Client: A phenylalanine sits on a helix at this site, with alanines and glutamates nearby. The protein is the quinol monooxygenase YgiN, and my binder is an antibody Fv.

Target: MIYLVATIKTKPGCRDKVLSELLRVQPTVKKEEGCLQYEPLVDEVKLVPRQADYREDVVTVVEQWASVAHLEAHFATAHMQEYGQVVEPWVADVSLQLLRENID

Starting design: VH: QVQLVESGPALVKPTQTLTLTCSFSGFSLDTSGVGVSWIRQPPGKALEWLALIYDEDNKFYSSSLKTRLTISKDTSKSQVVLTMTNMDPVDTATYYCARTEYKDFGYLSFIDLWGRGTLVTVSS VL: QPVLTQPPSASGTPGQRVTISCSGSSSYIRRAIISWYQQVPGTAPKLLIYGNNLRASGVPDRFSGSKSATSASLAISGLQSEDEADYYCAANRILSEDPVVFGGGTKLTVL

The predicted pose of the binder on its target:
């Protein structure tokens, strides 16, 4: 079981373009072997006192995969390669946080 | 104009250490997503990947050769250096340095531009 | 046992279509992004295809790449005498100890 939080910083004014492309591929990604969660998200307006500041040009993708091997195969799919080509001019930076349950 | 040039050619005796310098121009290793690979090709044989450097925290070595290889960069000189220890006649090959790119998203990596290659001969 | 297998040779006549395969285990190929290189004898390799099916700048559209569950393929349509060369596939895997692995190469002869 592996979790991925992808933080996509877009160029100014490009957030909705990148979000739209992620939502377009989301159904295909959810059908991939080992995909348990794939949610493109944006920041919510402040609702709770300790909530971090709103990030206007950020799309966050919350993902859960059955294994690292399934995540690696996801990166190599044709639809993710095509997505990357389409969004490249709109993306400023990508940060990945790979997480696991602390079991031992 | 983008180009990479390997040092050499070189004649090395068995057990000696090979040091190859890749001098490049027209791009910077300070650019995100840009690295340099080393690849070799024995005469009449297939290409073999050796090492890749993006930066000091992102170095990769062929698992079969990793105990013999060291890769480093000097960004101020636009150079990458490969060191290979304990050379043997089977290591005789043309050695290439090559630019490696990965696209923004971090999922797509490939070697896109090759140097001309340099012959390294290992003989007693 | 090589990770990637290519036929050692291929041939065709001018104007024909030739396909060069690059195969491996399903688990390996599914995790890999495939590139293709052309090497004219005596010269350095040249990138043809990256990202499984994307042509490098300046590469004619008669060169195309594809990938299936157990293999990748390079297709050359409208074969020309200058296409006579060695062709290598390479697997790029970002989560591997060996992030770049070459196939054994295919010598293409144009008859």
């Amino acid at each position: 079981m592996i979790y991925l939080v992808a933080t996509i910083k877009t160029k100014p004014g490009c957030r909705d373009k990148v979000l739209s492309e992620l939502l377009r591929v989301q159904p295909t990604v959810k059908k991939e072997e080992g995909c348990l969660q794939y949610e493109p998200l944006v920041d919510e307006v402040k609702l709770v006192p300790r909530q971090a500041d709103y990030r206007e040009d950020v799309v966050t993708v919350v993902e859960q995969w059955a294994s690292v091997a399934h995540l690696e195969a996801h990166f190599a799919t044709a639809h993710m390669q095509e997505y990357g080509q389409v969004v490249e001019p709109w993306v400023a930076d990508v940060s990945l946080q790979l997480l696991r349950e602390n079991i031992d | 104009q983008v180009q990479l040039v390997e040092s050499g050619p070189a004649l090395v005796k068995p057990t000696q250490t090979l040091t190859l310098t890749c001098s490049f121009s027209g791009f910077s290793l300070d650019t995100s997503g840009v690295g340099v690979s080393w690849i070799r090709q024995p005469p009449g044989k297939a290409l073999e990947w050796l090492a890749l450097i993006y930066d000091e925290d992102n170095k990769f070595y062929s698992s079969s050769l990793k105990t013999r290889l060291t890769i480093s960069k000097d960004t101020s000189k636009s150079q990458v250096v490969l060191t290979m220890t304990n050379m043997d006649p089977v290591d005789t090959a043309t050695y290439y340095c090559a630019r490696t790119e990965y696209k923004d998203f971090g999922y797509l990596s490939f070697i896109d531009l090759w140097g001309r290659g340099t012959l390294v001969t290992v003989s007693s | 046992q090589p990770v990637l297998t290519q036929p050692p040779s291929a041939s065709g006549t001018p104007g024909q279509r030739v396909t060069i395969s690059c195969s491996g285990s399903s688990s390996y190929i599914r995790r890999a992004i495939i590139s293709w290189y052309q090497q004219v004898p005596g010269t350095a390799p040249k990138l043809l295809i990256y990202g499984n099916n994307l042509r490098a700048s300046g590469v004619p559209d008669r060169f195309s790449g594809s990938k299936s569950a157990t293999s990748a393929s390079l297709a050359i349509s409208g074969l020309q005498s200058e296409d006579e060369a060695d062709y290598y596939c390479a697997a790029n895997r970002i989560l591997s100890e060996d992030p770049v692995v070459f196939g054994g190469g295919t010598k293409l002869t144009v008859l």

Consultant: That is Phe75. All structures and binding outcomes here are computed predictions, with no assay behind them. H: and L: mark the binder's heavy and light chains, each numbered sequentially, and unprefixed residues are the target's. Each mutant is compared with the baseline, the best design so far.

Client: In CDR-H3, H:Phe105 rests against Gly84. Is H:p.Phe105Leu predicted to enhance binding?

Consultant: No, predicted binding is essentially unaltered. Leucine lies against Val94, so an aromatic ring seems dispensable. Elsewhere, L:Arg30 loses its salt bridge to Glu33. The baseline stands.

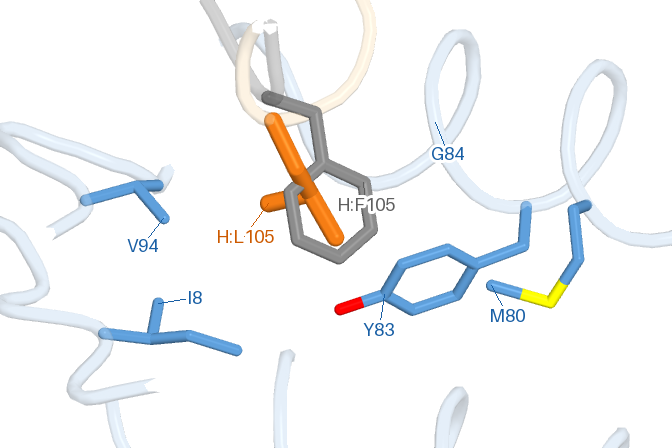
H:p.Phe105Leu near Gly84 and Val94, with the old side chain gray, the new one orange and target residues blue. Here and below, any dashes link polar atoms that lie close in one sampled model; some don't hold up in repeat predictions, and the text doesn't count them.

Client: H:Tyr107 leans on Phe75, and L:Leu95 in CDR-L3 on Glu72. Up, down or flat for H:p.Tyr107Lys + L:p.Leu95His?

Consultant: Sharply down in the prediction, with no reliable placement. Both substitutions make hydrophobic contacts more polar, which may be costly, but their effects can't be separated.

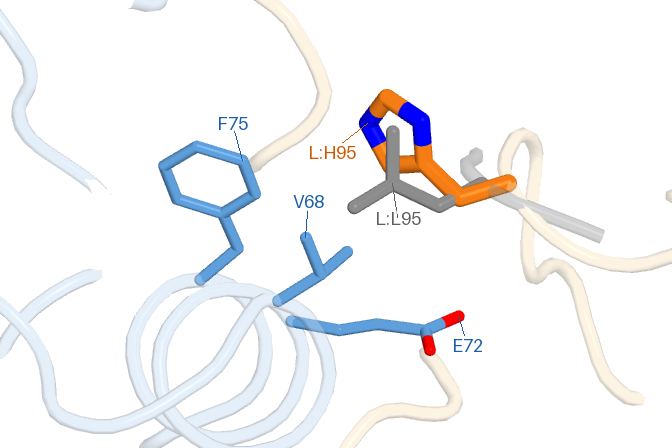
L:p.Leu95His, overlaid on the baseline pose, near Val68, Glu72 and Phe75.

Client: In CDR-L1, L:Arg31 lies along Ala69, Glu72 and Ala73. Suppose L:p.Arg31Asn were present. Would you expect a poorer binder?

Consultant: No, about as good as before. Asparagine hydrogen-bonds to Glu72 and still meets Ala73, perhaps making up for its shorter reach. The bridge to Glu33 again disappears. We keep the baseline.

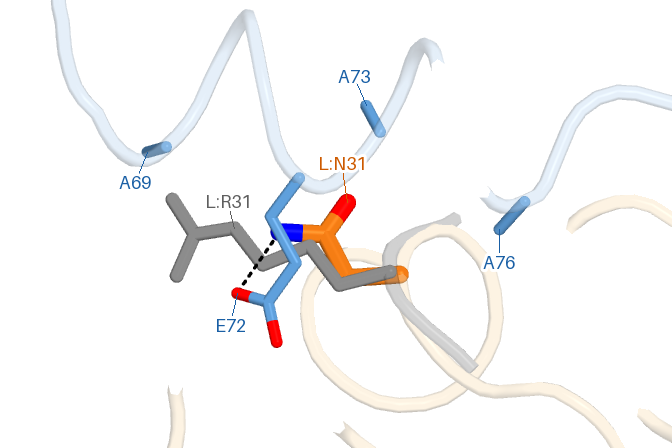
L:p.Arg31Asn beside Ala69, Glu72 and Ala73.

Client: L:Arg30 has that bridge, while L:Ala32 grazes Ala76. Does L:p.Arg30Val + L:p.Ala32Leu enhance modelled binding?

Consultant: No, it reduces it, and the pose becomes uncertain. Lost charge or added bulk could be responsible, though the bridge has already vanished elsewhere without evident cost.

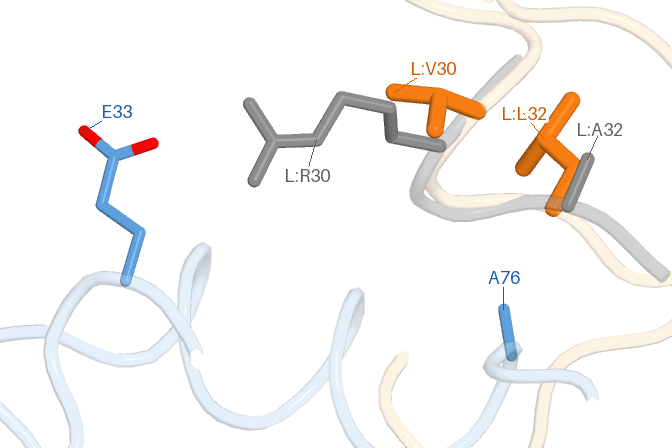
L:p.Arg30Val + L:p.Ala32Leu with Glu33 and Ala76.

Client: Back to L:Leu95, against Glu72. Which way does L:p.Leu95Tyr alone move the prediction?

Consultant: Down, with no dependable pose. A long, rigid ring probably fits this helix face less well than leucine does.

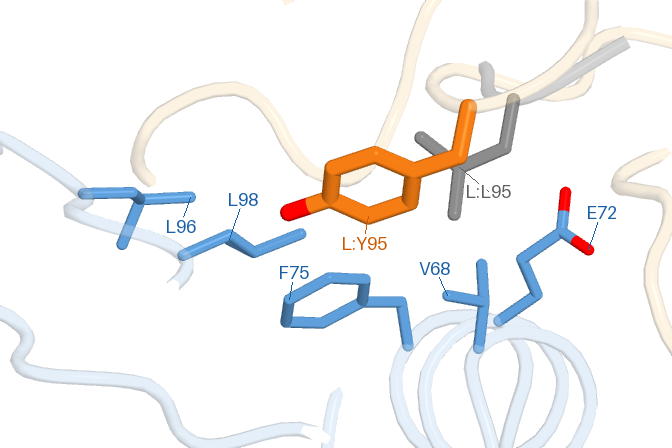
L:p.Leu95Tyr near Val68, Glu72 and Phe75.

Client: In CDR-L2, L:Gly51 just brushes Gln81. Would L:p.Gly51His make a poorer predicted binder?

Consultant: Yes, a poorer one, and its placement is doubtful. There may be no room for a side chain, or the loop may need glycine's flexibility.

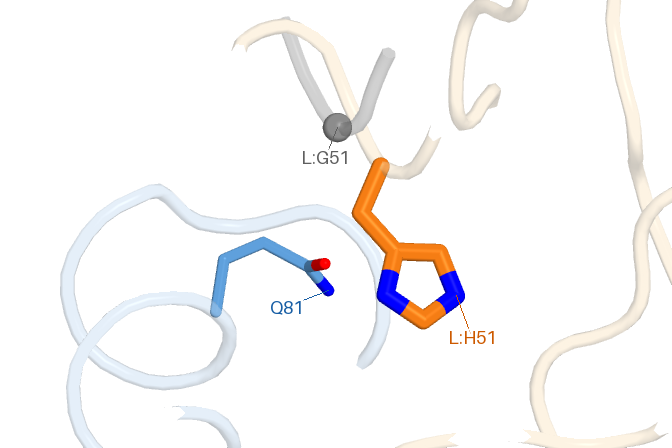
L:p.Gly51His beside Gln81.

Client: L:Ile33 contacts Ala76 and Gln81, and L:Arg31 covers Ala69, Glu72 and Ala73. Should L:p.Arg31Leu + L:p.Ile33Trp enhance binding?

Consultant: No, binding is predicted to fall, and no pose is convincing. Tryptophan could crowd the helix, and leucine offers Glu72 no polar partner. Either might matter.

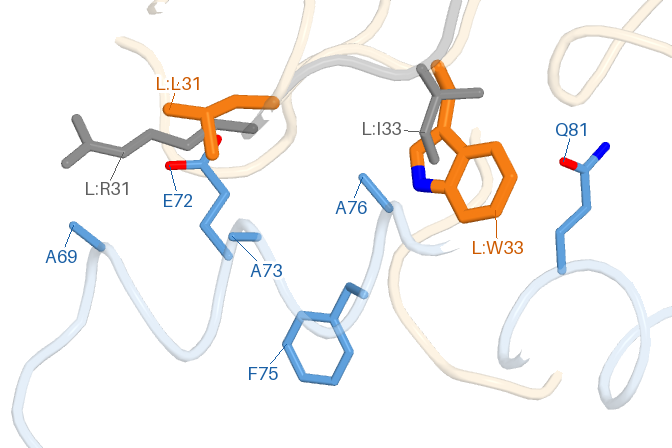
L:p.Arg31Leu + L:p.Ile33Trp along Glu72, Ala73, Ala76 and Gln81.

Client: Take L:Leu95 again, resting on Glu72. Up, down or flat with L:p.Leu95Arg?

Consultant: Far down, as computed, with no trustworthy pose. A neighboring glutamate doesn't guarantee a useful salt bridge. With tyrosine also disfavored, I infer that this spot suits a compact, nonpolar side chain.

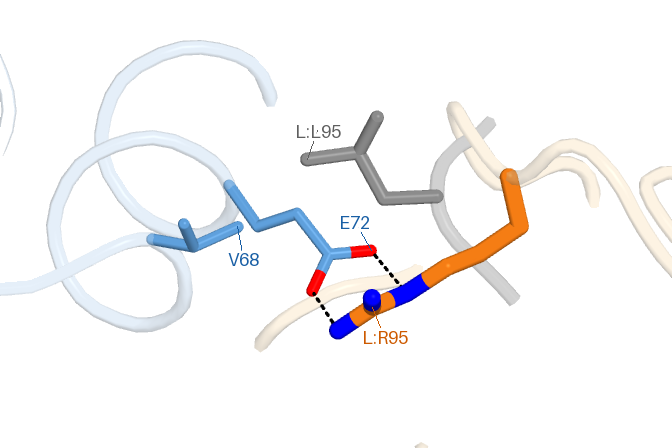
L:p.Leu95Arg near Val68 and Glu72.

Client: H:Lys103 forms a salt bridge with Glu88, and L:Arg31 lies across Glu72 and its neighbors. With H:p.Lys103Pro + L:p.Arg31Phe, would you expect a poorer binder?

Consultant: Yes, a much poorer one, which can't be placed with confidence. Two positive charges leave an acidic surface, and proline may distort CDR-H3. I can't apportion the damage.

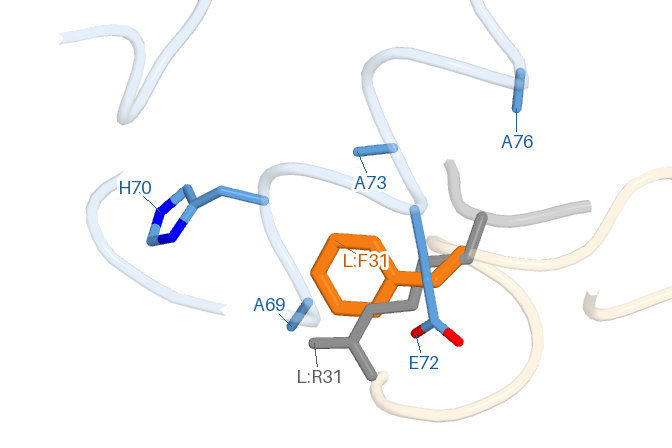
L:p.Arg31Phe near Ala69, Glu72 and Ala73.

Client: L:Ile33 sits against Ala76 and Gln81. Does L:p.Ile33Leu enhance predicted binding?

Consultant: Yes, it does, and this becomes the baseline. Leucine keeps both contacts, while L:Arg93 now nestles against its salt-bridge partner Glu72 and L:Leu95 reaches Leu71. Moving the side chain's branch point may let CDR-L3 settle closer.

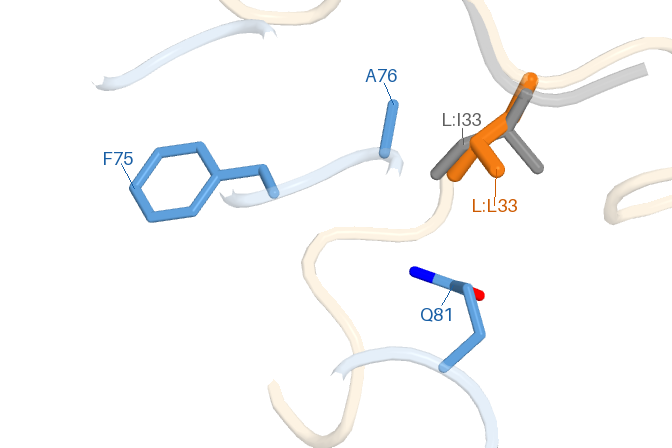
L:p.Ile33Leu with Phe75, Ala76 and Gln81.

Client: L:Ser96 only skims Glu72. How does L:p.Ser96Asn affect the prediction?

Consultant: It is flat. Asparagine stays just as peripheral. The two contacts just gained slip away, so they may not fully explain the previous improvement. The baseline is unchanged.

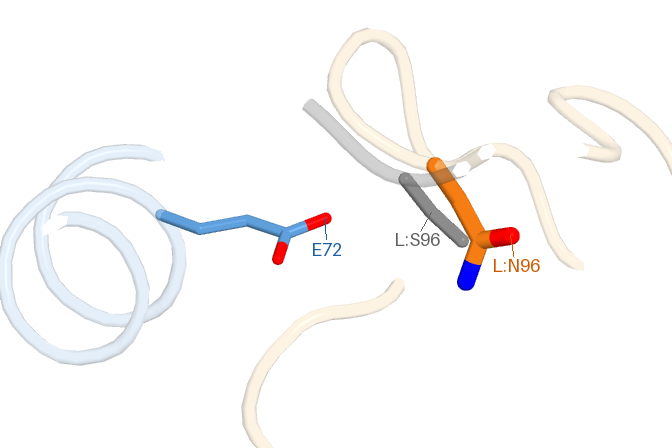
L:p.Ser96Asn beside Glu72.

Client: H:Asp104 makes glancing contact with Val94, on a strand. Suppose H:p.Asp104Lys were present. Would the modelled binder be poorer?

Consultant: No, a better one. Lysine forms a salt bridge with Asp93 and lies against Val94. Reversing the charge probably turns repulsion into attraction, while the longer side chain adds packing. It joins L:Leu33 in the baseline.

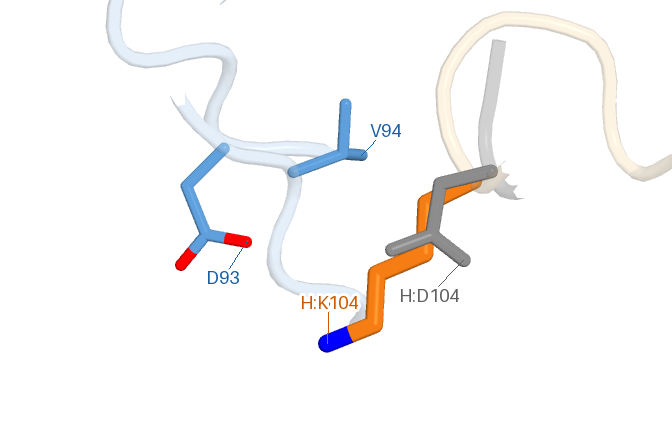
H:p.Asp104Lys with Asp93 and Val94.

Client: H:Tyr107 now touches Phe75 and Leu96, and L:Arg30 pairs with Glu33. Is H:p.Tyr107Phe + L:p.Arg30Pro expected to enhance binding?

Consultant: No, it is expected to reduce it. Phenylalanine keeps both contacts, but proline gives up the bridge and scarcely reaches Ala73 and Ala76. H:Lys104 also leaves Val94, and L:Leu95 leaves Leu71. That suggests trouble from proline, without clearing the missing hydroxyl.

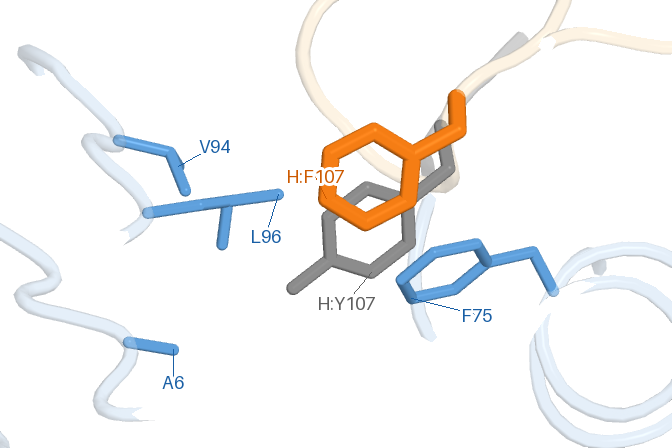
H:p.Tyr107Phe among Phe75, Val94 and Leu96.

Client: L:Arg30 bridges to Glu33, and L:Ser96 brushes Glu72. Up, down or flat for L:p.Arg30Ser + L:p.Ser96Gly?

Consultant: Down, by prediction. Serine only grazes Ala73 and Ala76, and glycine makes no lasting contact. L:Leu95 loses Leu71 and Phe75, and H:Lys104 loses Val94. Every mutant replacing L:Arg30 fares worse, but each carries a second substitution, so the case for arginine is only suggestive.

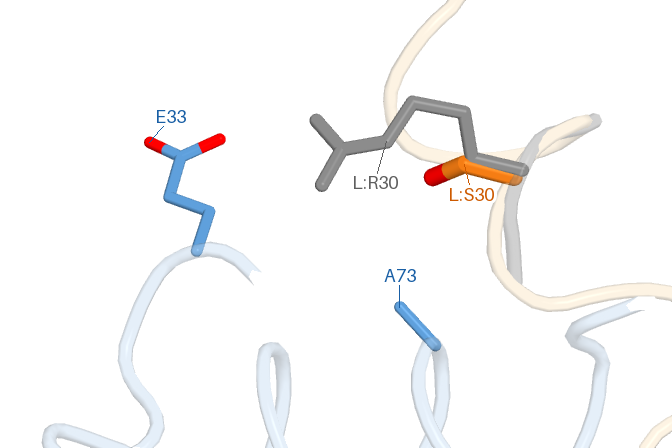
L:p.Arg30Ser with Glu33 and Ala73.

Client: In CDR-L2, L:Leu54 rests on Gln85. Would L:p.Leu54Arg give a poorer predicted binder?

Consultant: No, about as good as before. Arginine keeps that contact and hydrogen-bonds to Gln85 and the Gln81 backbone, but L:Ile94 comes off Phe75. The changes may cancel, and the baseline keeps leucine.

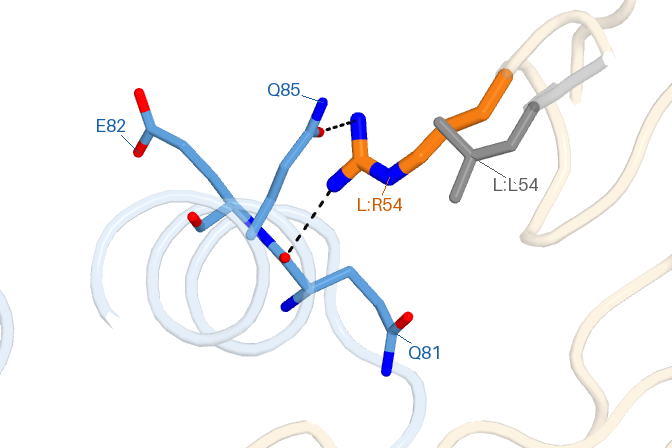
L:p.Leu54Arg near Gln81 and Gln85.

Client: H:Phe105 now covers Gly84, Glu88 and Val91, and L:Leu33 meets Ala76 and Gln81. Does H:p.Phe105Ser + L:p.Leu33Glu enhance binding in the model?

Consultant: Yes, modelled binding improves, and both enter the baseline. Serine hydrogen-bonds to the Gly84 backbone and still touches Val91. Glutamate retains leucine's contacts and adds a hydrogen bond to Gln81. Both plausibly satisfy accessible polar groups, but neither can be credited alone.

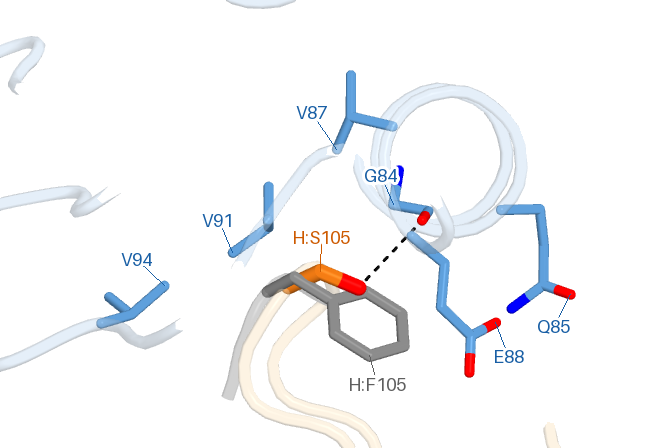
H:p.Phe105Ser near Gly84, Glu88 and Val91.

Client: H:Leu108 lightly touches Gln81 and Gln85, while L:Leu95 sits against Leu71, Glu72 and Phe75. Which way does H:p.Leu108Thr + L:p.Leu95Ser go?

Consultant: Steeply down in the prediction, with the pose unresolved. Serine is probably too small and polar for that patch, consistent with the other substitutions there, although threonine may contribute.

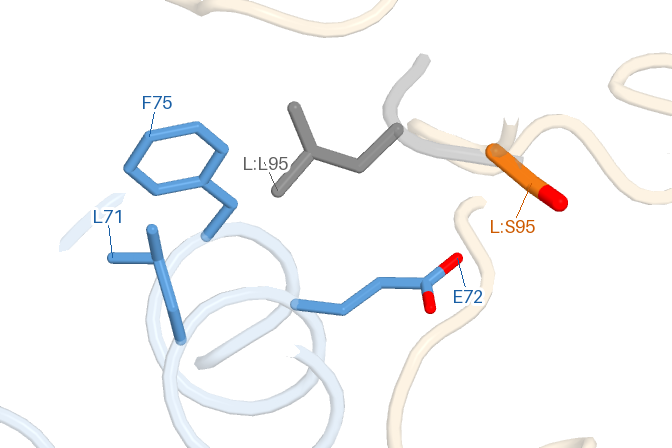
L:p.Leu95Ser, overlaid on the baseline pose, with Leu71, Glu72 and Phe75.

Client: Which design comes out best overall?

Consultant: The one carrying H:p.Asp104Lys + H:p.Phe105Ser + L:p.Ile33Glu. Its predicted binding is far better than the starting design's, and its interface is modelled with confidence.

Final design: VH: QVQLVESGPALVKPTQTLTLTCSFSGFSLDTSGVGVSWIRQPPGKALEWLALIYDEDNKFYSSSLKTRLTISKDTSKSQVVLTMTNMDPVDTATYYCARTEYKKSGYLSFIDLWGRGTLVTVSS VL: QPVLTQPPSASGTPGQRVTISCSGSSSYIRRAEISWYQQVPGTAPKLLIYGNNLRASGVPDRFSGSKSATSASLAISGLQSEDEADYYCAANRILSEDPVVFGGGTKLTVL

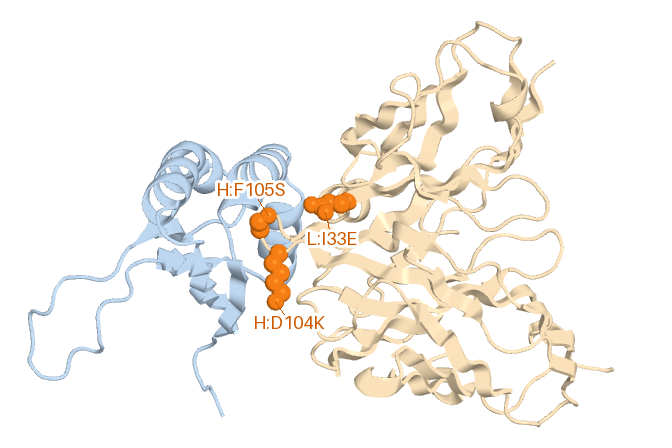
The whole final complex, with the target pale blue, the binder pale orange and side chains that differ from the start as orange spheres.

Client: So what does this target want from a binder?

Consultant: The predictions favor hydrophobic cover around Phe75, supplied by H:Tyr107, L:Ile94 and L:Leu95. Leucine looks especially well suited to that last position, where tyrosine and arginine each hurt on their own.

Around this core they favor positive side chains facing the acids: H:Lys103 for Glu88, H:Lys104 for Asp93, L:Arg93 for Glu72 and, less certainly, L:Arg30 for Glu33. Only H:Lys104 has its benefit isolated. Polar partners suit the helix bearing Gln81 and Gly84, with L:Glu33 and the H:Gly106 backbone bonding to the former and H:Ser105 to the latter. L:Arg31 tolerates asparagine, and L:Leu54 tolerates arginine.

The predictions argue against an acid facing Asp93, histidine in place of L:Gly51 and replacing L:Leu95. More tentatively, since the evidence comes from paired substitutions, they disfavor large hydrophobic additions to CDR-L1 and prolines in place of salt-bridging residues.